One arginine, set in a strand and hydrogen-bonded to the backbone of two antibody loops, marked the site on our target, a UbiC transcription regulator-associated domain-containing protein from Paenibacillaceae. The binder was an Fv. Structures and outcomes alike came from computed models, not from measurement.

Target sequence: MPISKYESKFPPVEVFLTRFFDFESDILIFEQETKIPIPTISKGDIIELFEDDYVVKERKFAFNEDAFFTIYRIEMLDF

Starting Fv: VH: EVQLVQSGAEVKKPGASVKVSCKASGYSFTFFFYHWVRQAPGQGLEWIGYILPFEGKTTYRRKFQGRVTMTADTSTSTVYMELSSLRSEDTAVYYCAREGFFNNDLAYWGQGTLVTVSS VL: DVQVTQSPSSLSASVGDRVTITCRSSQSFYERFGRNLFSWYLHKPGKAPQLLIYEASKLDSGVPDRFSGSGSGTDFTLTISSLQPEDFATYYCQQRFGGEITFGQGTKVEIK

Computed backbone of the complex, before any changes:
């Protein structure tokens, strides 16, 4: 039996938008637009940005036909 | 295309409350910070506060703390600002604004809502 | 208590003039993240405000290159190199300190 070809209702997502906000001040720390997704970072993970360590406090994802969106809200570790 | 459409003009008496709405078009409503800014007649722009609909996180200018409440309804992509205990000096055009993706600046603005407080 | 003082409060100018507007913050605002959170807006009666310049010197999309911004620390300048008829408006600077925003009082640019 021939296998039916799948057709997506939407074209492939080629824009990945990731934003990192400071948890307390809501200031945008870093953002990146990429053509492929960046690796997923979990709540409680520690990331280094600009020589400082941050813990991921919150994350959210969204989709549309044009882009995949990710927000991380992060908190600086240490003084 | 990002559009912010606000509710219509309001006339209120001193001591009342007003709730202004701001409907965002497009997608990813919960992912952006929405601000409220007002301009009283003959005055400059005055920042009131912001909300992130994602978790309902709010920050208010100290002057408005205790009189302002901002909320969001994700099902309608609408943010609200309620100002209580109105005084004549609260007469102003109230704007909602959304931050841009690449910065914290107020890149998109609603058309404004005139709130008149008169006795 | 952060104050942002804008000058002049108003000015009269002719089409083609070079216009300079300044803002001074009562505190240095360098955030620990190395970002310059200073912006300029244009506002015409009956219209919504419009972002012109962000991060002190970067033009927003669609803003003509006759607009330029400069400054750091506490002193910031908006320059219009050759004033056009559509540029007669009130201009506001804006500074963000952490989670809070402060606007300057505005500069009204009027036709001479």
């Amino acid at each position: 039996m021939p296998i039916s070809k799948y057709e997506s209702k939407f074209p492939p997502v080629e824009v990945f938008l990731t934003r990192f906000f400071d948890f307390e001040s809501d200031i945008l720390i870093f953002e990146q637009e990429t053509k492929i997704p960046i690796p997923t970072i979990s709540k409680g993970d520690i990331i280094e940005l600009f020589e400082d360590d941050y813990v991921v406090k919150e994350r959210k994802f969204a989709f549309n036909e044009d882009a995949f969106f990710t927000i991380y809200r992060i908190e600086m570790l240490d003084f | 295309e990002v559009q912010l459409v606000q509710s219509g003009a309001e006339v209120k008496k001193p001591g009342a409350s007003v709730k202004v709405s701001c409907k965002a078009s497009g997608y990813s409503f919960t992912f952006f910070f929405y601000h409220w800014v007002r301009q009283a007649p003959g005055q400059g722009l005055e920042w009131i506060g912001y909300i992130l609909p994602f978790e309902g996180k709010t920050t208010y200018r100290r002057k408005f703390q205790g009189r302002v409440t901002m909320t969001a309804d994700t099902s309608t992509s609408t943010v609200y600002m309620e100002l209580s205990s109105l005084r004549s000096e609260d007469t102003a055009v109230y704007y909602c604004a959304r931050e841009g993706f690449f910065n914290n600046d107020l890149a998109y603005w609603g058309q404004g809502t005139l709130v008149t407080v008169s006795s | 208590d952060v104050q942002v003082t804008q000058s002049p409060s108003s000015l009269s100018a002719s089409v083609g003039d070079r216009v300079t507007i300044t803002c001074r913050s009562s505190q240095s605002f360098y955030e620990r993240f190395g970002r310059n959170l200073f912006s300029w807006y244009l506002h015409k009666p009956g219209k919504a405000p419009q972002l012109l310049i962000y991060e002190a010197s970067k033009l927003d999309s669609g803003v003509p290159d006759r607009f330029s911004g400069s400054g750091s620390g506490t002193d910031f300048t908006l320059t219009i190199s050759s004033l056009q008829p559509e540029d007669f408006a009130t201009y506001y600077c804006q500074q963000r300190f952490g989670g809070e925003i402060t606007f300057g009082q505005g500069t009204k640019v009027e036709i001479k």

HC and LC mark the binder's heavy and light chains, each numbered sequentially; residues without a prefix belong to the target. The baseline was the best design so far.

In round 1, HC p.Lys57Glu was a large step backward in predicted binding. The CDR-H2 lysine had formed a salt bridge with Asp26, despite lying near Arg73. Glutamate plausibly turned that attraction into repulsion, though the variant could not be placed reliably.

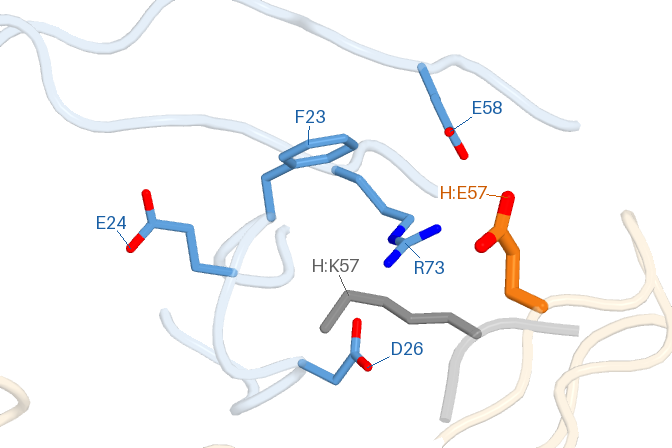
HC p.Lys57Glu near Asp26 and Arg73, with the old side chain gray, the new one orange and target residues blue. Dashes in these pictures mark polar contacts in a single prediction; the text counts only contacts that most of the models share.

Round 2's swap, HC p.Tyr50His, decreased predicted affinity. This CDR-H2 tyrosine had rested against Asp26 and hydrogen-bonded to it. The shorter histidine may not have reached, but the model was too uncertain to tell.

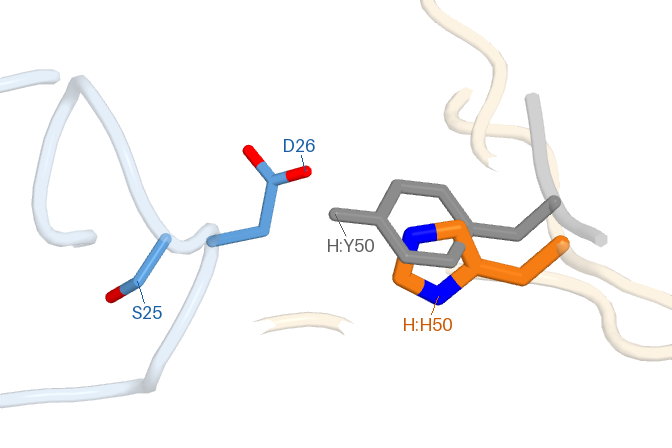
HC p.Tyr50His beside Ser25 and Asp26.

Round 3 looked at HC p.Glu55Asp, and the prediction was enhanced binding. Both acids sat near the like-charged Glu58, but the shorter one gained a salt bridge from CDR-H2 to Arg73, probably the source of the benefit. The HC Phe54 backbone also bonded to Lys60. The swap was kept.

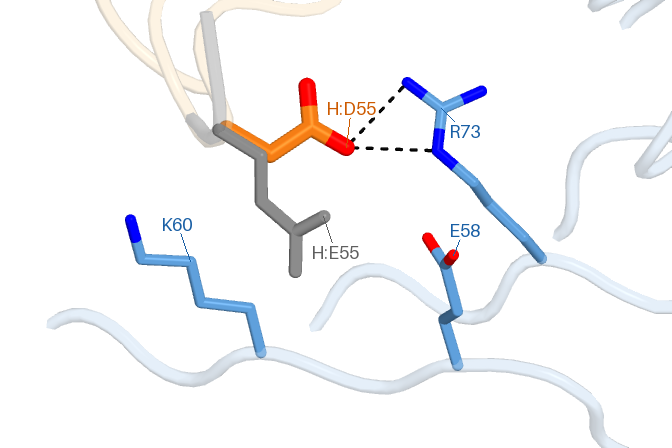
HC p.Glu55Asp with Glu58, Lys60 and Arg73, the old binder overlaid on the new pose.

In round 4, the binder carrying HC p.Ser28Trp/LC p.Gly99Ser was computed to bind more favorably than the baseline. In CDR-H1, serine had met only Phe69, whereas tryptophan also covered Ala62, Phe63, Asn64 and Ala67. In CDR-L3, the new serine settled against Ser25, which glycine had only grazed. Either gain in packing could have helped, and both swaps were carried forward.

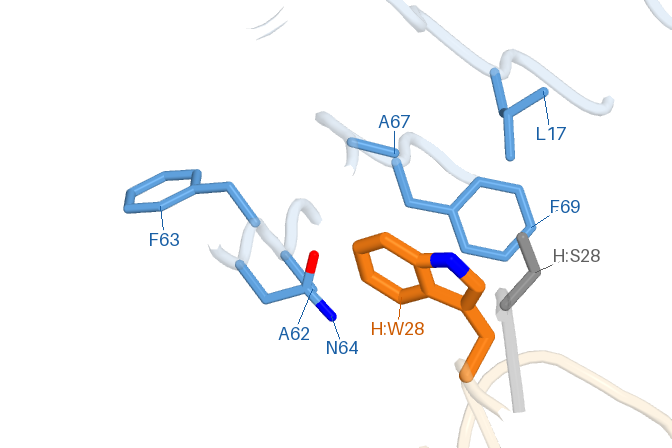
HC p.Ser28Trp among Ala62, Asn64, Ala67 and Phe69.

For round 5, HC p.Phe102Tyr/LC p.Arg35Tyr was a setback in modelled binding. Either CDR-H3 ring lay against Glu31. The CDR-L1 arginine, however, had made a salt bridge with Glu31 and a hydrogen bond to the Leu28 backbone, and tyrosine made neither. That loss seemed the likelier cause, though it was not isolated.

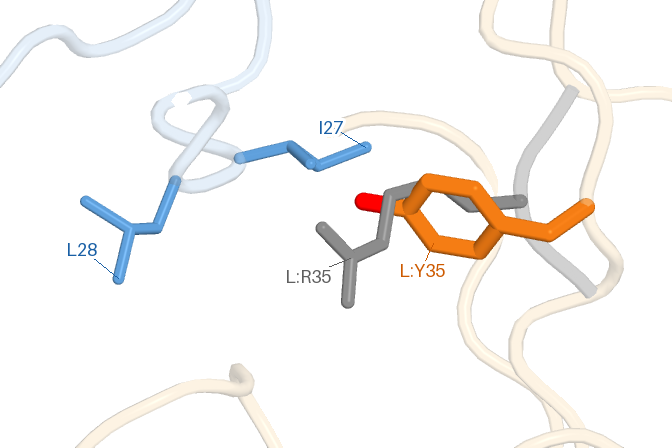
LC p.Arg35Tyr by Ile27 and Leu28, the old binder overlaid on the new pose.

Round 6's pair, HC p.Phe54Tyr/HC p.Phe102Tyr, left predicted affinity about the same and was not kept. The rings still met Lys60 and Glu31 respectively, and their added hydroxyls found no hydrogen-bond partner on the target. This cast further suspicion on the loss of LC Arg35 in round 5.

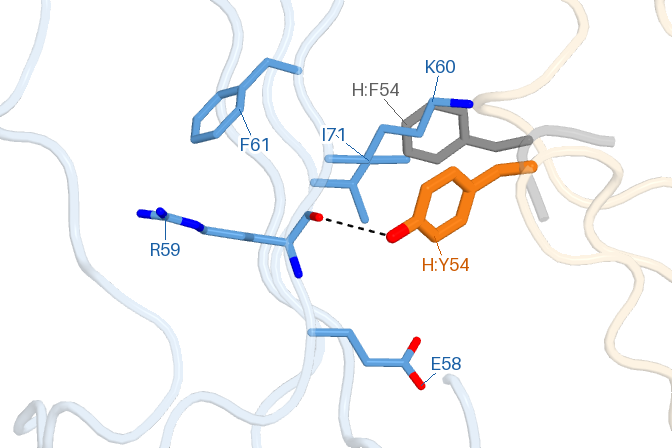
HC p.Phe54Tyr near Lys60, Phe61 and Ile71.

Round 7 examined HC p.Phe31Leu/HC p.Phe101Arg, predicted to strengthen binding. Leucine in CDR-H1 stayed on Phe69 and traded Ala62 and Ile71 for Leu17 and Arg19. Arginine in CDR-H3 gave up the ring's packing against Leu17, Arg19 and Phe69 but formed salt bridges with Glu31 and Glu33, plausibly a better match for that acidic pair. Both positions kept their backbone bonds to Arg19. The swaps joined the baseline together and shared the credit.

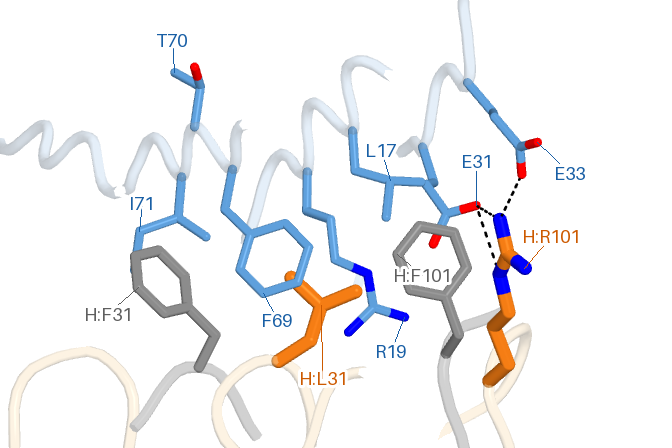
HC p.Phe31Leu/HC p.Phe101Arg with Arg19, Glu31, Glu33 and Phe69.

In round 8, HC p.Trp28Gly fell behind the baseline in predicted binding. The indole had by then been lying across Leu17, Ala67 and Phe69, while glycine scarcely reached Phe69. HC Tyr27 picked up contact with that ring, apparently too little to replace the lost hydrophobic cover.

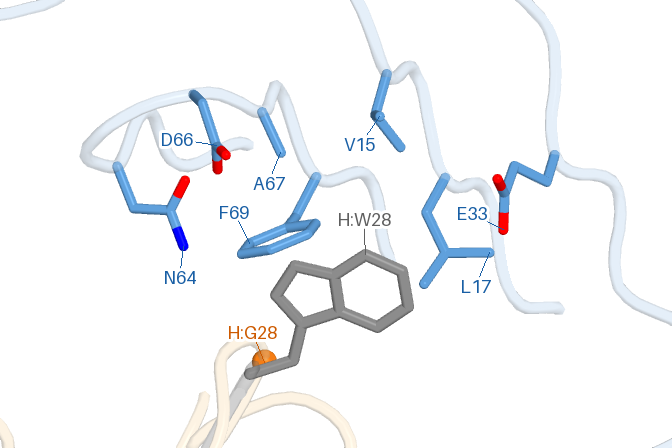
HC p.Trp28Gly facing Leu17, Ala67 and Phe69.

Round 9's swap, LC p.Arg32Trp, did not appreciably alter computed affinity. This CDR-L1 position exchanged contact with Met76 for contact with Ile27, perhaps an even trade between nonpolar partners. The baseline stood.

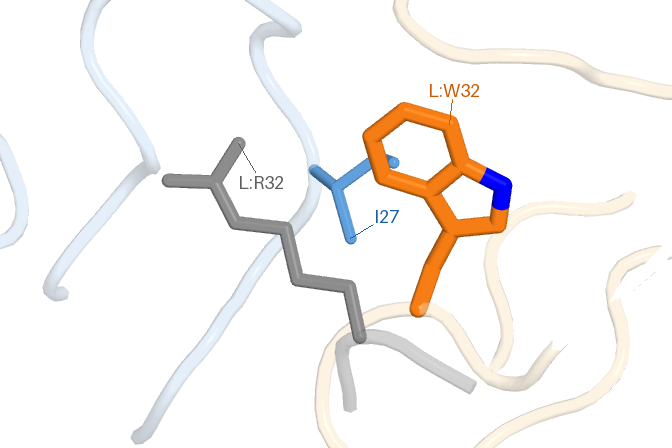
LC p.Arg32Trp beside Ile27, the old binder overlaid on the new pose.

Round 10 tried HC p.Thr30Ser/LC p.Arg32Gln, with essentially no predicted effect. Threonine and serine both merely brushed Phe69 from CDR-H1. Glutamine, like tryptophan before it, met Ile27 instead of Met76, suggesting that LC position 32 did not need a charge. Neither swap was retained.

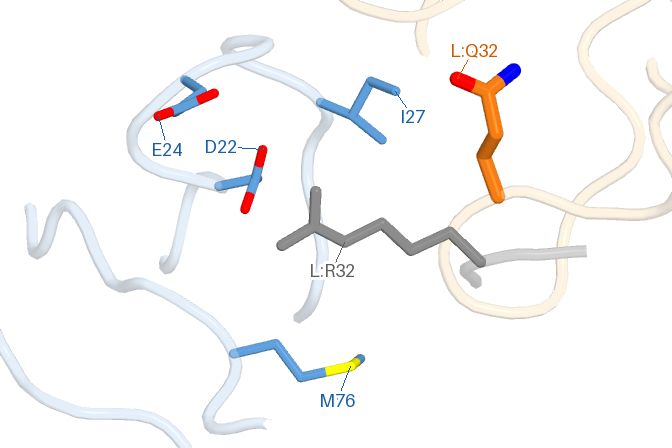
LC p.Arg32Gln near Asp22, Ile27 and Met76.

In round 11, the binder with LC p.Phe33Val bound comparably to the baseline in the model and was set aside. The CDR-L1 ring had touched the target's Asp22, Ile27, Ile29, Tyr54 and Met76, whereas valine only skimmed Ile29. The contacts did not explain why so much packing was dispensable.

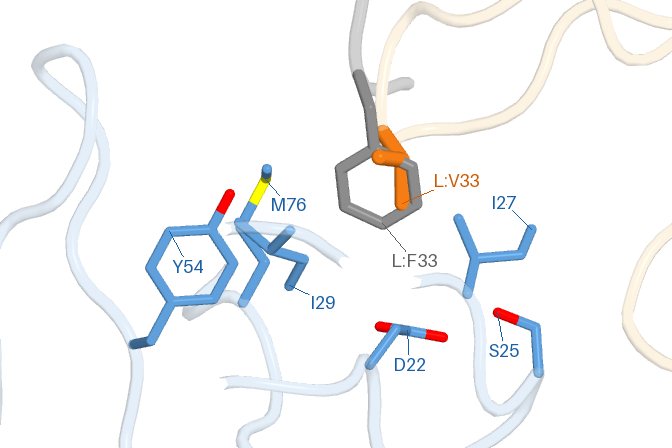
LC p.Phe33Val with the target's Ile27, Ile29, Tyr54 and Met76.

For round 12, HC p.Tyr50Arg/LC p.Phe33Leu was a step down in expected binding. Arginine bonded to the Ser25 backbone but lost tyrosine's hold on Asp26. Leucine shed the ring's packing much as valine had without penalty, so the heavy-chain swap was the likelier cause, consistent with round 2.

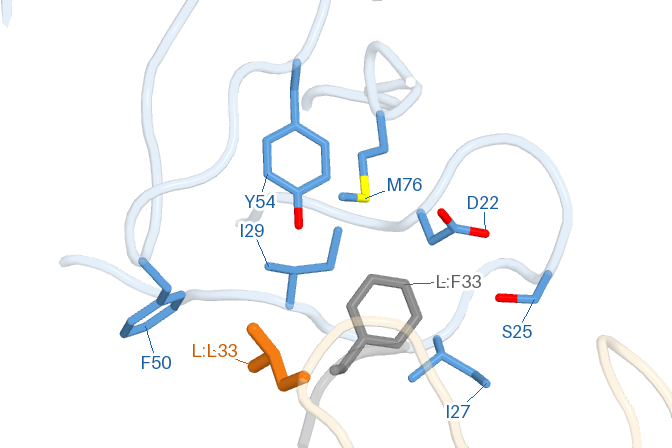
LC p.Phe33Leu near Asp22, Ile29 and Met76.

Round 13 looked at HC p.Arg101Asn, and the prediction was sharply reduced binding. Asparagine preserved the backbone bond to Arg19 but, being short and neutral, lost the salt bridges with Glu31 and Glu33. A long, positive side chain appeared to suit this spot best.

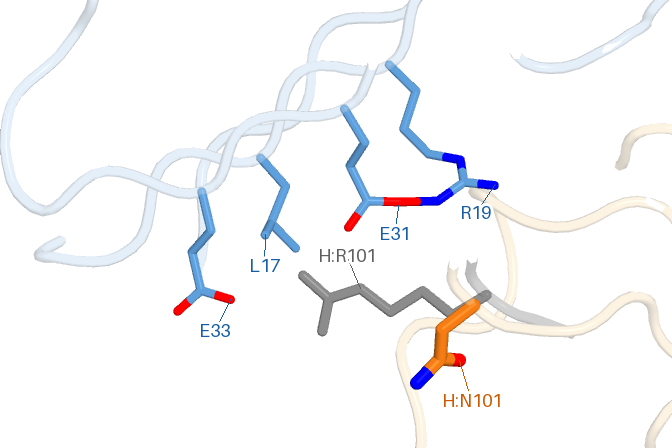
HC p.Arg101Asn with Arg19, Glu31 and Glu33.

In round 14, the binder carrying HC p.Trp28Thr was computed to bind far less favorably than the baseline. Threonine held Phe69 but lost Leu17 and Ala67. Like serine and glycine, it was presumably too small to span the patch, although the contacts did not show why it cost more than glycine.

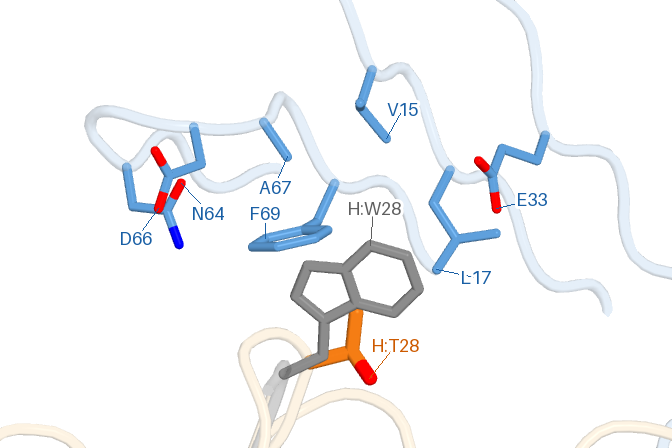
HC p.Trp28Thr opposite Leu17, Ala67 and Phe69.

In round 15, HC p.Leu31Ile improved on the baseline in predicted binding. Isoleucine kept the packing on Arg19 and Phe69 and the backbone bond to Arg19, while exchanging Leu17 for Ile71. Nearby, HC Tyr27 gained a hydrogen bond to Asp66. Branching closer to the backbone may have fitted these strands better. The swap was adopted.

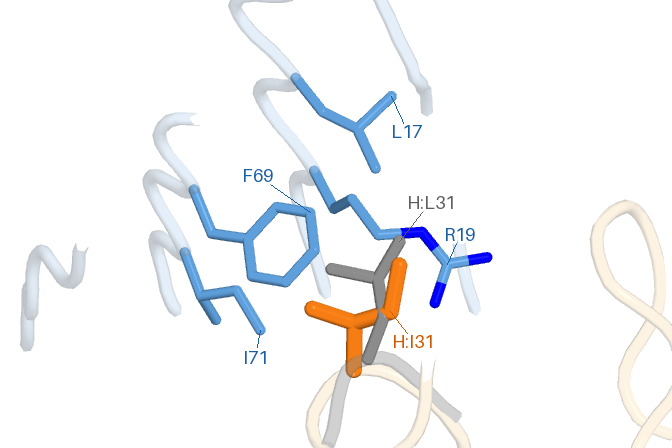
HC p.Leu31Ile among Leu17, Arg19, Phe69 and Ile71.

Round 16's pair, HC p.Phe102His/LC p.Phe33Tyr, made little difference to modelled affinity and was dropped. Histidine, like the phenylalanine it replaced, hardly reached Leu28 and Glu31. Tyrosine added a hydrogen bond to Asp22 and lost Met76, at a position that had already seemed tolerant.

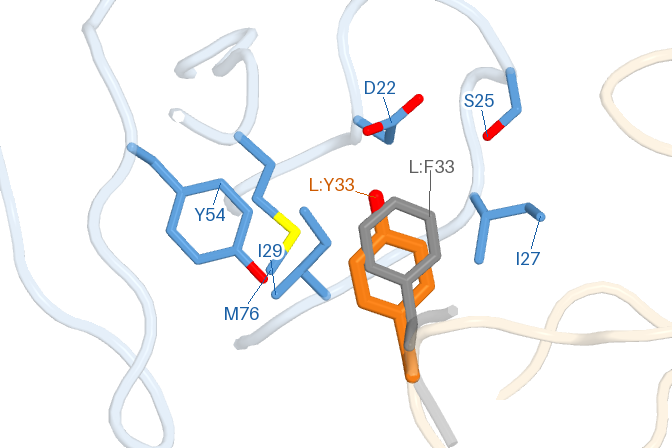
LC p.Phe33Tyr beside Asp22, Ile27 and Met76.

The best design overall was that of round 15, carrying HC p.Ser28Trp/HC p.Phe31Ile/HC p.Glu55Asp/HC p.Phe101Arg/LC p.Gly99Ser. It was predicted to bind far better than the start, with a confidently modelled interface.

Final Fv: VH: EVQLVQSGAEVKKPGASVKVSCKASGYWFTIFFYHWVRQAPGQGLEWIGYILPFDGKTTYRRKFQGRVTMTADTSTSTVYMELSSLRSEDTAVYYCAREGRFNNDLAYWGQGTLVTVSS VL: DVQVTQSPSSLSASVGDRVTITCRSSQSFYERFGRNLFSWYLHKPGKAPQLLIYEASKLDSGVPDRFSGSGSGTDFTLTISSLQPEDFATYYCQQRFGSEITFGQGTKVEIK

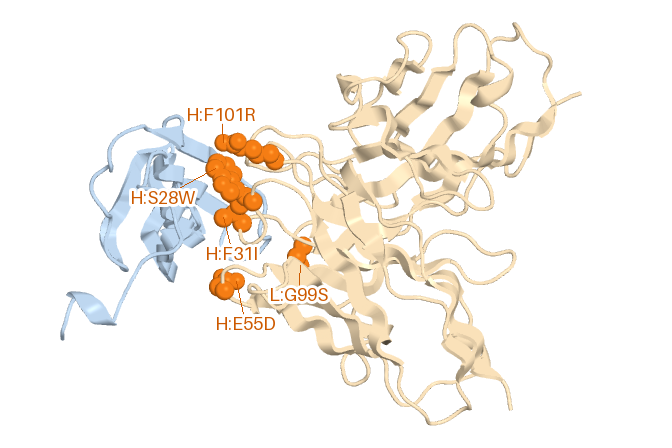
The final complex, target pale blue and binder pale orange, with side chains that differ from the start as orange spheres.

The predictions favored hydrophobic cover over the target's strands around Phe69: a broad aromatic at HC 28 and isoleucine at HC 31. Around that, they favored matched polar partners, with arginine at HC 101 for Glu31 and Glu33, aspartate at HC 55 for Arg73, and both HC Lys57 and HC Tyr50 for Asp26. Support for LC Arg35 and LC Ser99 came only from paired swaps, while LC 32 and LC 33 accepted varied side chains without gain. The models disfavored a small residue at HC 28, an acid at HC 57, a short neutral residue at HC 101, and giving up the tyrosine at HC 50.